# Mutating a nanobody against NADH-quinone oxidoreductase subunit E

A tryptophan on a helix, with a broad ring that can also donate a hydrogen bond, is the most distinctive residue of this site on NADH-quinone oxidoreductase subunit E from Alphaproteobacteria.

Target sequence: MDAPEGEPDDLKLIKGVGPKLEQTLNALGVWHYAQIASWSEAEVAWVDANLKGFRGRVSRDGWVEQARKLAAGEETEFSKRASKTGMYDK

Starting nanobody: QVQLQESGGGLVQAGDSLRLSCAASGRTSSTNVMGWFRQAPGKEREFVAGIILILGHRHYADFVKGRFTISRDNVKNTVYLQMNSLKPEDTAVYYCAAKEEPIDMEDESEVDYWGQGTQVTVSS

A model of the two together, with the target as the first chain:
Amino acid sequence: MDAPEGEPDDLKLIKGVGPKLEQTLNALGVWHYAQIASWSEAEVAWVDANLKGFRGRVSRDGWVEQARKLAAGEETEFSKRASKTGMYDK
Amino acid sequence: QVQLQESGGGLVQAGDSLRLSCAASGRTSSTNVMGWFRQAPGKEREFVAGIILILGHRHYADFVKGRFTISRDNVKNTVYLQMNSLKPEDTAVYYCAAKEEPIDMEDESEVDYWGQGTQVTVSS
């Protein structure tokens, strides 16, 4: 996906995704929680292997499960804390 | 170790459509991106479109403006470029490209394999 469909999601609300990793995901065409939530095991393995500097992060930090919750409009303990503190605000 | 075979070029009138195909063969397992570049006479080769094969994510040069669509058939190891509303300025040799690095699709210097090119000529 070259550009987001509508407003991009704040991928930094996924524990383990900081501003730099969000930029990398956007460059790969990943803008929305629903995209991450839909990844098959093969797609997870591919992303885990191809995030230079961040290899293995999808699986280690459980991004798919977090993204499923966020896509459904649910909060996670991390997203609640990150939103309140402004941890990744620019 | 990867061979790319383009097809579908030709001579058409402005406003017409063409579909280019690029079949990949050989050791394709490490190829993560396929796409298209073009080179008009007297110009540098420029990016047209690319796709990350496993994710299906597509990227287009700005001049495409929705006129071209890249797609893939991973079973056949083939990508397609559907070119609609062709203009004389689209006249060029179109090259299929393949690369391992999934980021910076537009970067010609990172392309690992090139096809021979197929001529597209759009007359006014």

All structures and outcomes here come from computational prediction, not measurement. Numbering is sequential along each chain, without an antibody scheme. Mutations are always in the nanobody, whose binding loops are CDR1 to CDR3, and the residues they contact are the target's. Each variant is compared with the parent, the best design so far.

1. Q: The starting nanobody has no reliable placement, so its contacts are unknown. What follows from mutating asparagine 32 to methionine in CDR1 and glutamate 101 to aspartate in CDR3? A: The variant ranks worse and is dropped. Its placement is also uncertain, so contacts offer no explanation.

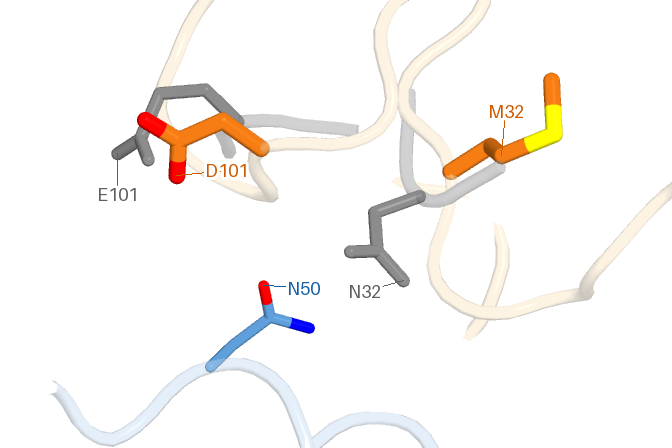
Asparagine 32 to methionine and glutamate 101 to aspartate near target Asn50, with the parent overlaid on the variant's pose, old side chains gray, new ones orange and target residues blue. Here and below, any dashes link polar atoms that lie close in one sampled model; a bond that most other predictions lack is treated as absent in the text.

2. Q: What about asparagine 32 to arginine alone? A: This too ranks worse, again without a dependable structure to interpret.

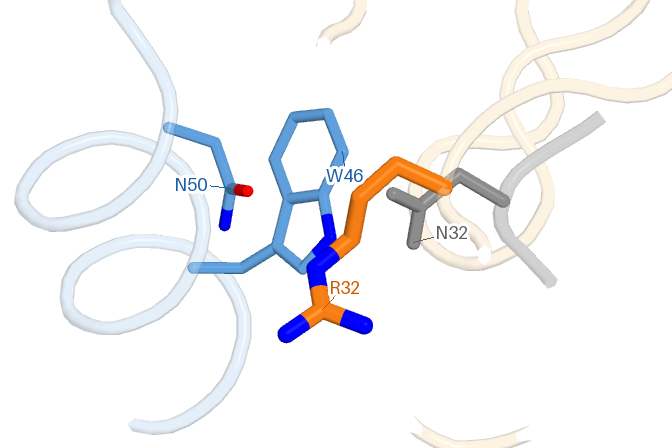
Asparagine 32 to arginine, with target Trp46 and Asn50.

3. Q: How do isoleucine 54 to valine in CDR2 and isoleucine 103 to leucine in CDR3 fare? A: The variant ranks far better and becomes the parent. A defined interface appears, with Val54 against target Glu43 and Trp46, and Leu103 against Ala27 and Leu28. Both positions stay hydrophobic, suggesting a better fit of shape, though the pair shares the credit.

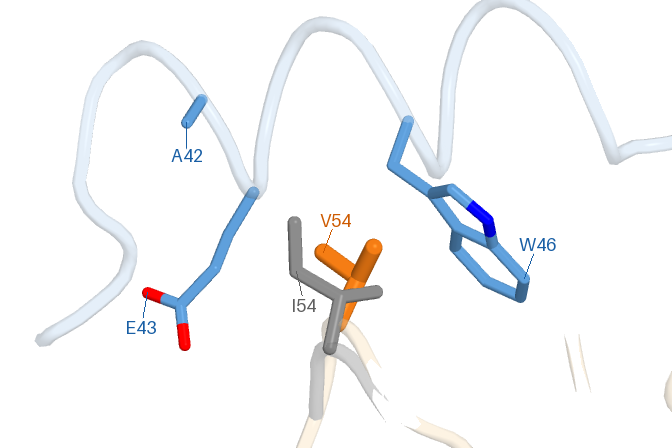
Isoleucine 54 to valine, with target Ala42, Glu43 and Trp46.

4. Q: Leu55 in CDR2 rests on target Glu43, Trp46 and Val47. What does leucine 55 to glutamate do? A: It is predicted to be very harmful, and the pose becomes uncertain. A negative charge probably suits neither the hydrophobic patch nor nearby Glu43.

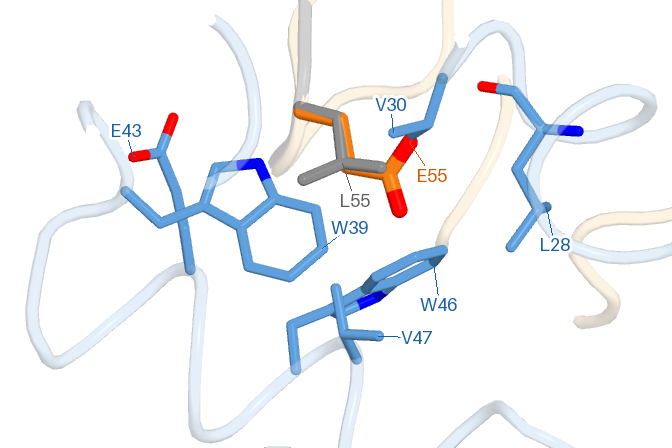
Leucine 55 to glutamate, overlaid on the parent's pose, with target Glu43, Trp46 and Val47.

5. Q: Asn32 hydrogen-bonds to target Trp46 and Asn50, while Pro102 in CDR3 lies against Leu28 and Trp46. What happens with asparagine 32 to tyrosine and proline 102 to isoleucine? A: The variant ranks far worse and cannot be placed reliably. Lost hydrogen bonds, crowding or a looser loop could be responsible.

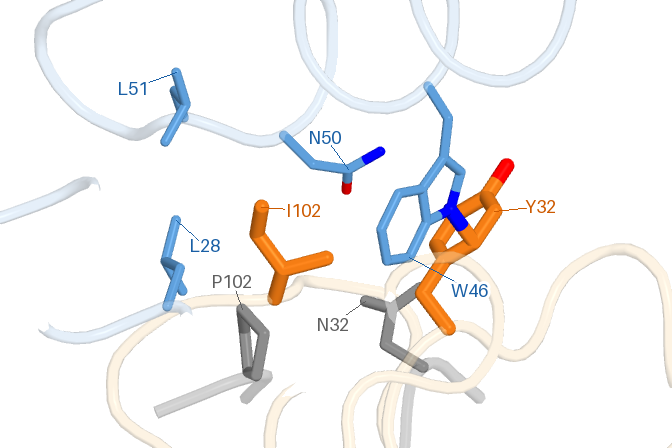
Proline 102 to isoleucine and asparagine 32 to tyrosine, with target Leu28, Trp46 and Asn50.

6. Q: Asn32 and Pro102 both meet target Trp46, and Leu103 covers Ala27 and Leu28. What about asparagine 32 to tyrosine, proline 102 to aspartate and leucine 103 to arginine? A: Together they rank far worse, leaving no trustworthy interface. Two charges facing a nonpolar surface are a plausible cause, but the tyrosine may contribute.

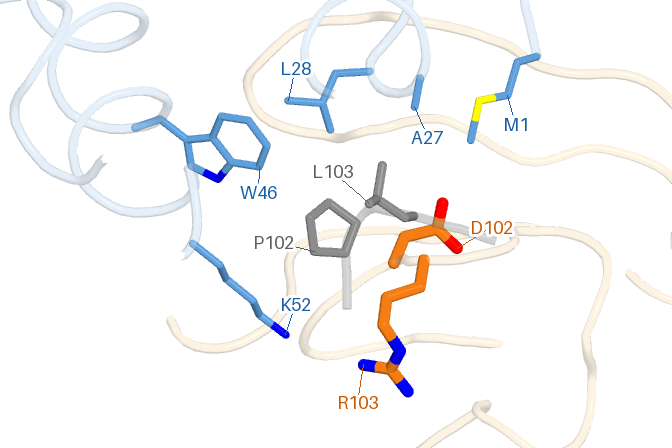
Leucine 103 to arginine and proline 102 to aspartate, overlaid on the parent's pose, with target Ala27, Leu28 and Trp46.

7. Q: Ile52 in CDR2 touches target Leu28 and Trp46; in CDR3, Asp104 grazes Met1 and Glu106 has no lasting partner. How do isoleucine 52 to leucine, aspartate 104 to asparagine and glutamate 106 to aspartate fare? A: They rank better, and all three carry forward. Leu52 keeps the same partners, Asn104 and Asp106 make no consistent contact, and Pro102 loses target Leu28. Leucine may fit more comfortably, but the contacts do not explain the gain.

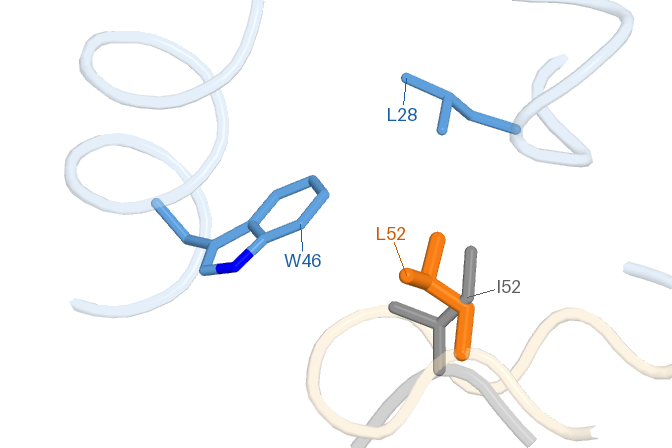
Isoleucine 52 to leucine, with target Leu28 and Trp46.

8. Q: Leu52 meets target Leu28 and Trp46, and Leu103 meets Ala27 and Leu28. Do leucine 52 to isoleucine and leucine 103 to isoleucine matter? A: The pair is predicted to be very harmful, and the placement becomes unreliable. Size is unchanged, so where the side chains branch probably matters.

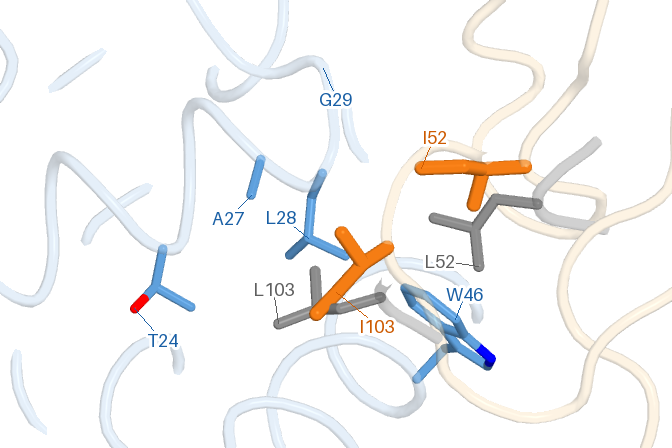
Leucine 52 to isoleucine and leucine 103 to isoleucine, with target Ala27, Leu28 and Trp46.

9. Q: Leu52, Val54 and Leu55 cluster around target Trp46. What follows from leucine 52 to valine, valine 54 to isoleucine and leucine 55 to isoleucine? A: The variant ranks far worse, with no settled pose. Hydrophobic character alone seems insufficient here, though no single mutation can be blamed.

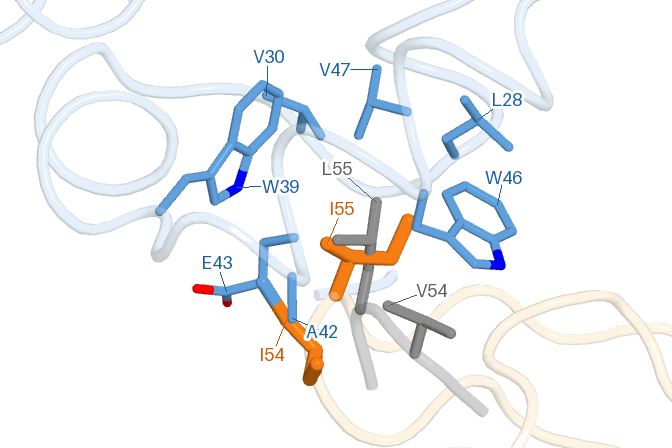
Leucine 55 to isoleucine and valine 54 to isoleucine, with target Glu43, Trp46 and Val47.

10. Q: His57 in CDR2 hydrogen-bonds to the backbone of target Met1 and touches Asp2, Leu28 and Gly29. What does histidine 57 to tyrosine do? A: It is predicted to be helpful and joins the parent. Tyr57 lies against target Gly29 and Val30 and hydrogen-bonds to Trp39. Its longer reach apparently outweighs the loss of histidine's bond and of nanobody Arg58's packing and backbone hydrogen bond with target Asp2.

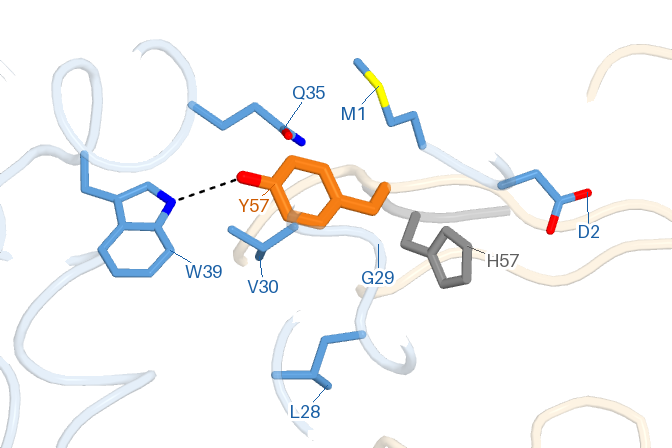
Histidine 57 to tyrosine, with target Met1, Gly29, Val30 and Trp39.

11. Q: Asn32 bonds to target Trp46 and Asn50, and Leu55 now nestles among Trp39, Glu43, Trp46 and Val47. How do asparagine 32 to phenylalanine and leucine 55 to tyrosine fare? A: They rank far worse, and the interface loses definition. Phenylalanine cannot replace the amide's hydrogen bonds, and tyrosine may overfill leucine's space.

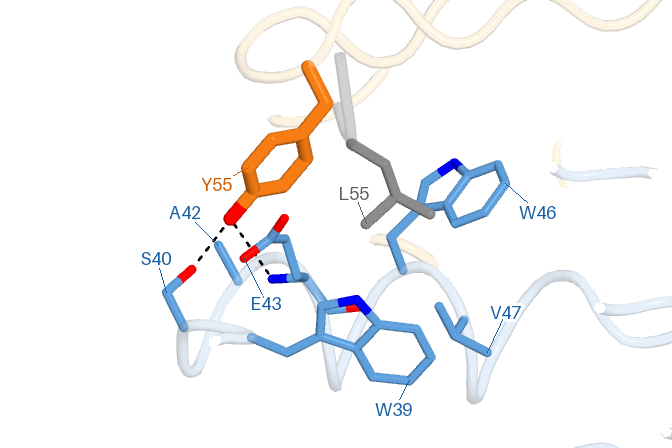
Leucine 55 to tyrosine, with target Trp39, Glu43, Trp46 and Val47.

12. Q: Val54 touches target Glu43 and Trp46, while His59 in CDR2 leans on Asp2 and hydrogen-bonds to it. What about valine 54 to tyrosine with histidine 59 to tyrosine? A: This combination is predicted to be very harmful and yields no dependable pose. Either larger side chain might crowd the interface.

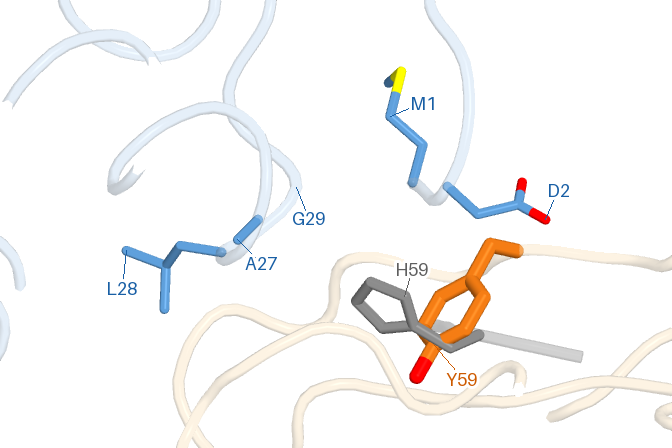
Histidine 59 to tyrosine, with target Met1, Asp2 and Leu28.

13. Q: Arg58 in CDR2 only brushes target Met1 and Asp2, while His59 bonds to Asp2. What happens with arginine 58 to methionine and histidine 59 to leucine? A: The variant ranks worse. Met58 remains peripheral, and Leu59 merely grazes Asp2, so the missing hydrogen bond is a likely contributor.

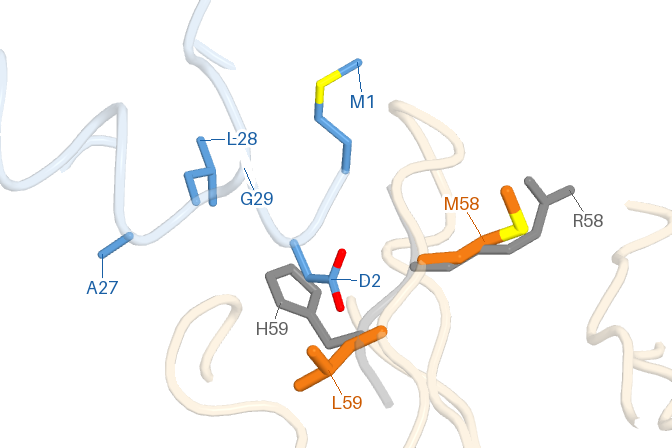
Histidine 59 to leucine and arginine 58 to methionine, with target Met1 and Asp2.

14. Q: Starting from the same bond to target Asp2, how does histidine 59 to tryptophan fare alone? A: It ranks far worse. Trp59 touches Asp2 without the hydrogen bond. Elsewhere, Asn32 loses its bond to target Asn50, Val54 leaves Glu43 and Leu103 leaves Leu28, suggesting that the bulky ring shifts the whole nanobody.

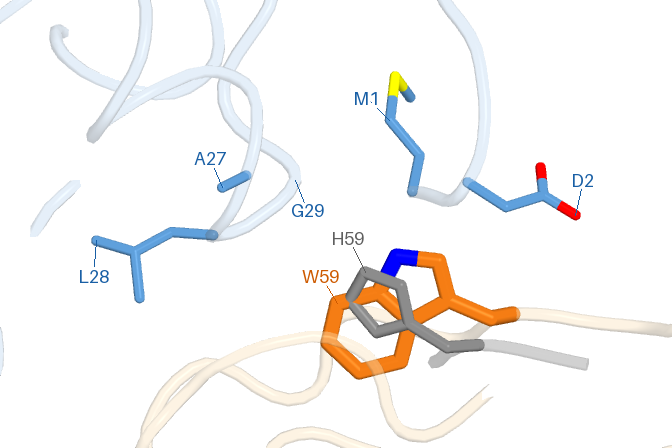
Histidine 59 to tryptophan, with target Met1, Asp2 and Leu28.

15. Q: Val54 sits against target Glu43 and Trp46, and Glu101 forms a salt bridge with Lys52. What do valine 54 to isoleucine and glutamate 101 to glutamine do? A: They are predicted to be harmful. Neutral Gln101 loses the bridge, Ile54 keeps only Trp46, and Leu55 slips off Val47. Both charge and fit may contribute.

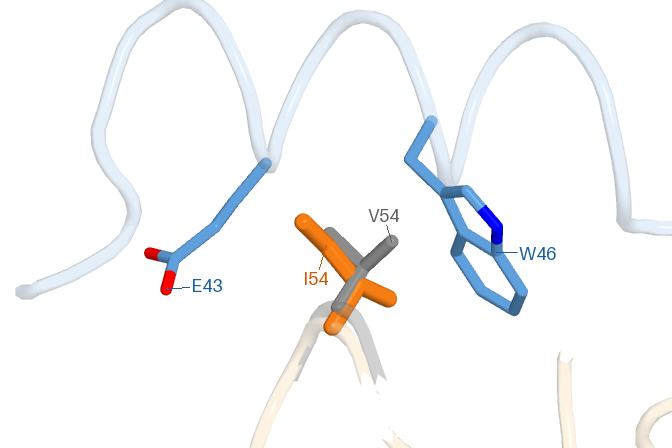
Valine 54 to isoleucine, with target Glu43 and Trp46.

16. Q: Leu103 rests on target Ala27 and Leu28. What does leucine 103 to isoleucine do by itself? A: It ranks worse. Ile103 keeps both partners, so the contacts do not explain the difference; leucine's shape may simply suit this helix better.

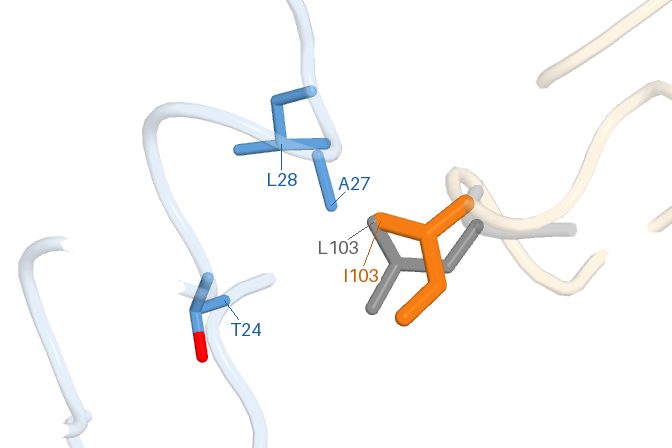
Leucine 103 to isoleucine, with target Thr24, Ala27 and Leu28.

17. Q: Val54 adjoins target Glu43 and Trp46, and Tyr57 bonds to Trp39. How do valine 54 to glutamate and tyrosine 57 to valine fare? A: The variant ranks far worse, and its placement is unclear. Glutamate may repel Glu43, while valine lacks tyrosine's reach and hydroxyl.

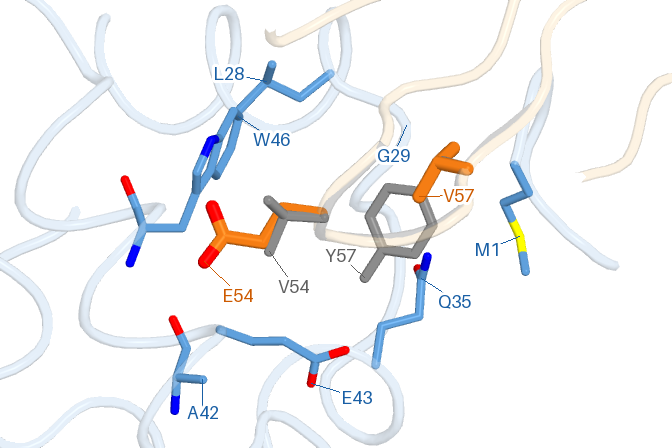
Tyrosine 57 to valine and valine 54 to glutamate, overlaid on the parent's pose, with target Gly29, Glu43 and Trp46.

18. Q: Asn32 bonds to target Trp46 and Asn50, and Tyr57 spans Gly29, Val30 and Trp39. What follows from asparagine 32 to arginine and tyrosine 57 to glycine? A: The pair is predicted to be very harmful, with no reliable interface remaining. Glycine removes the ring entirely, and arginine is probably too long to reproduce asparagine's bonds.

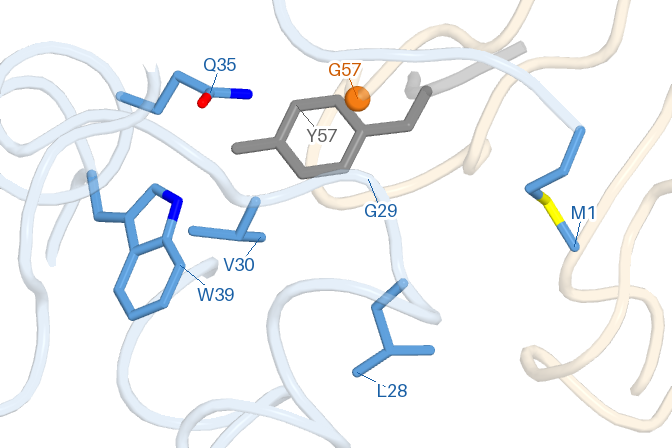
Tyrosine 57 to glycine, with target Gly29, Val30 and Trp39.

The best design overall is variant 10: QVQLQESGGGLVQAGDSLRLSCAASGRTSSTNVMGWFRQAPGKEREFVAGILLVLGYRHYADFVKGRFTISRDNVKNTVYLQMNSLKPEDTAVYYCAAKEEPLNMDDESEVDYWGQGTQVTVSS

It carries the new residues Leu52, Val54, Tyr57, Leu103, Asn104 and Asp106, ranks far better than the start, and has a confidently predicted interface.

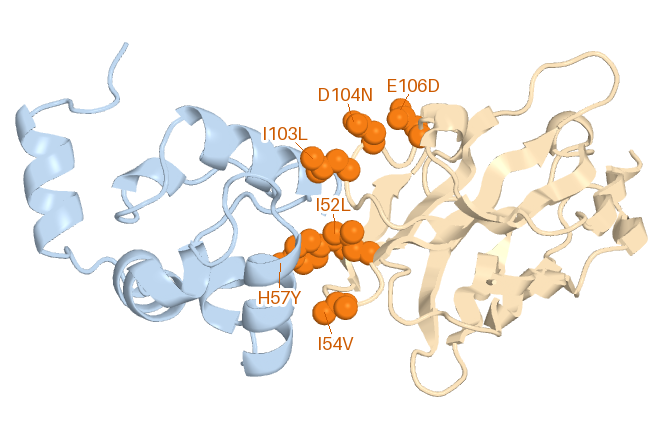
The final complex, with the target pale blue, the nanobody pale orange and side chains that differ from the start as orange spheres.

The predictions favor closely fitted nonpolar side chains around target Trp46 and Leu28. In the final design, nanobody Leu52 and Pro102 touch both, Val54 and Leu55 lie along the Trp46 helix, and Leu103 covers Ala27 and Leu28, where it outranks isoleucine.

Around this core, they favor matched polar partners: nanobody Asn32 for target Trp46 and Asn50, Tyr57 for Trp39, His59 and the backbone of framework Tyr60 for Asp2, and Glu101 for Lys52.

They disfavor glutamate at nanobody position 55 and tryptophan at 59. With less certainty, because those mutations come in combinations, they also argue against other charges, aromatic rings or altered branching in the core, and against giving up the surrounding hydrogen bonds or salt bridge.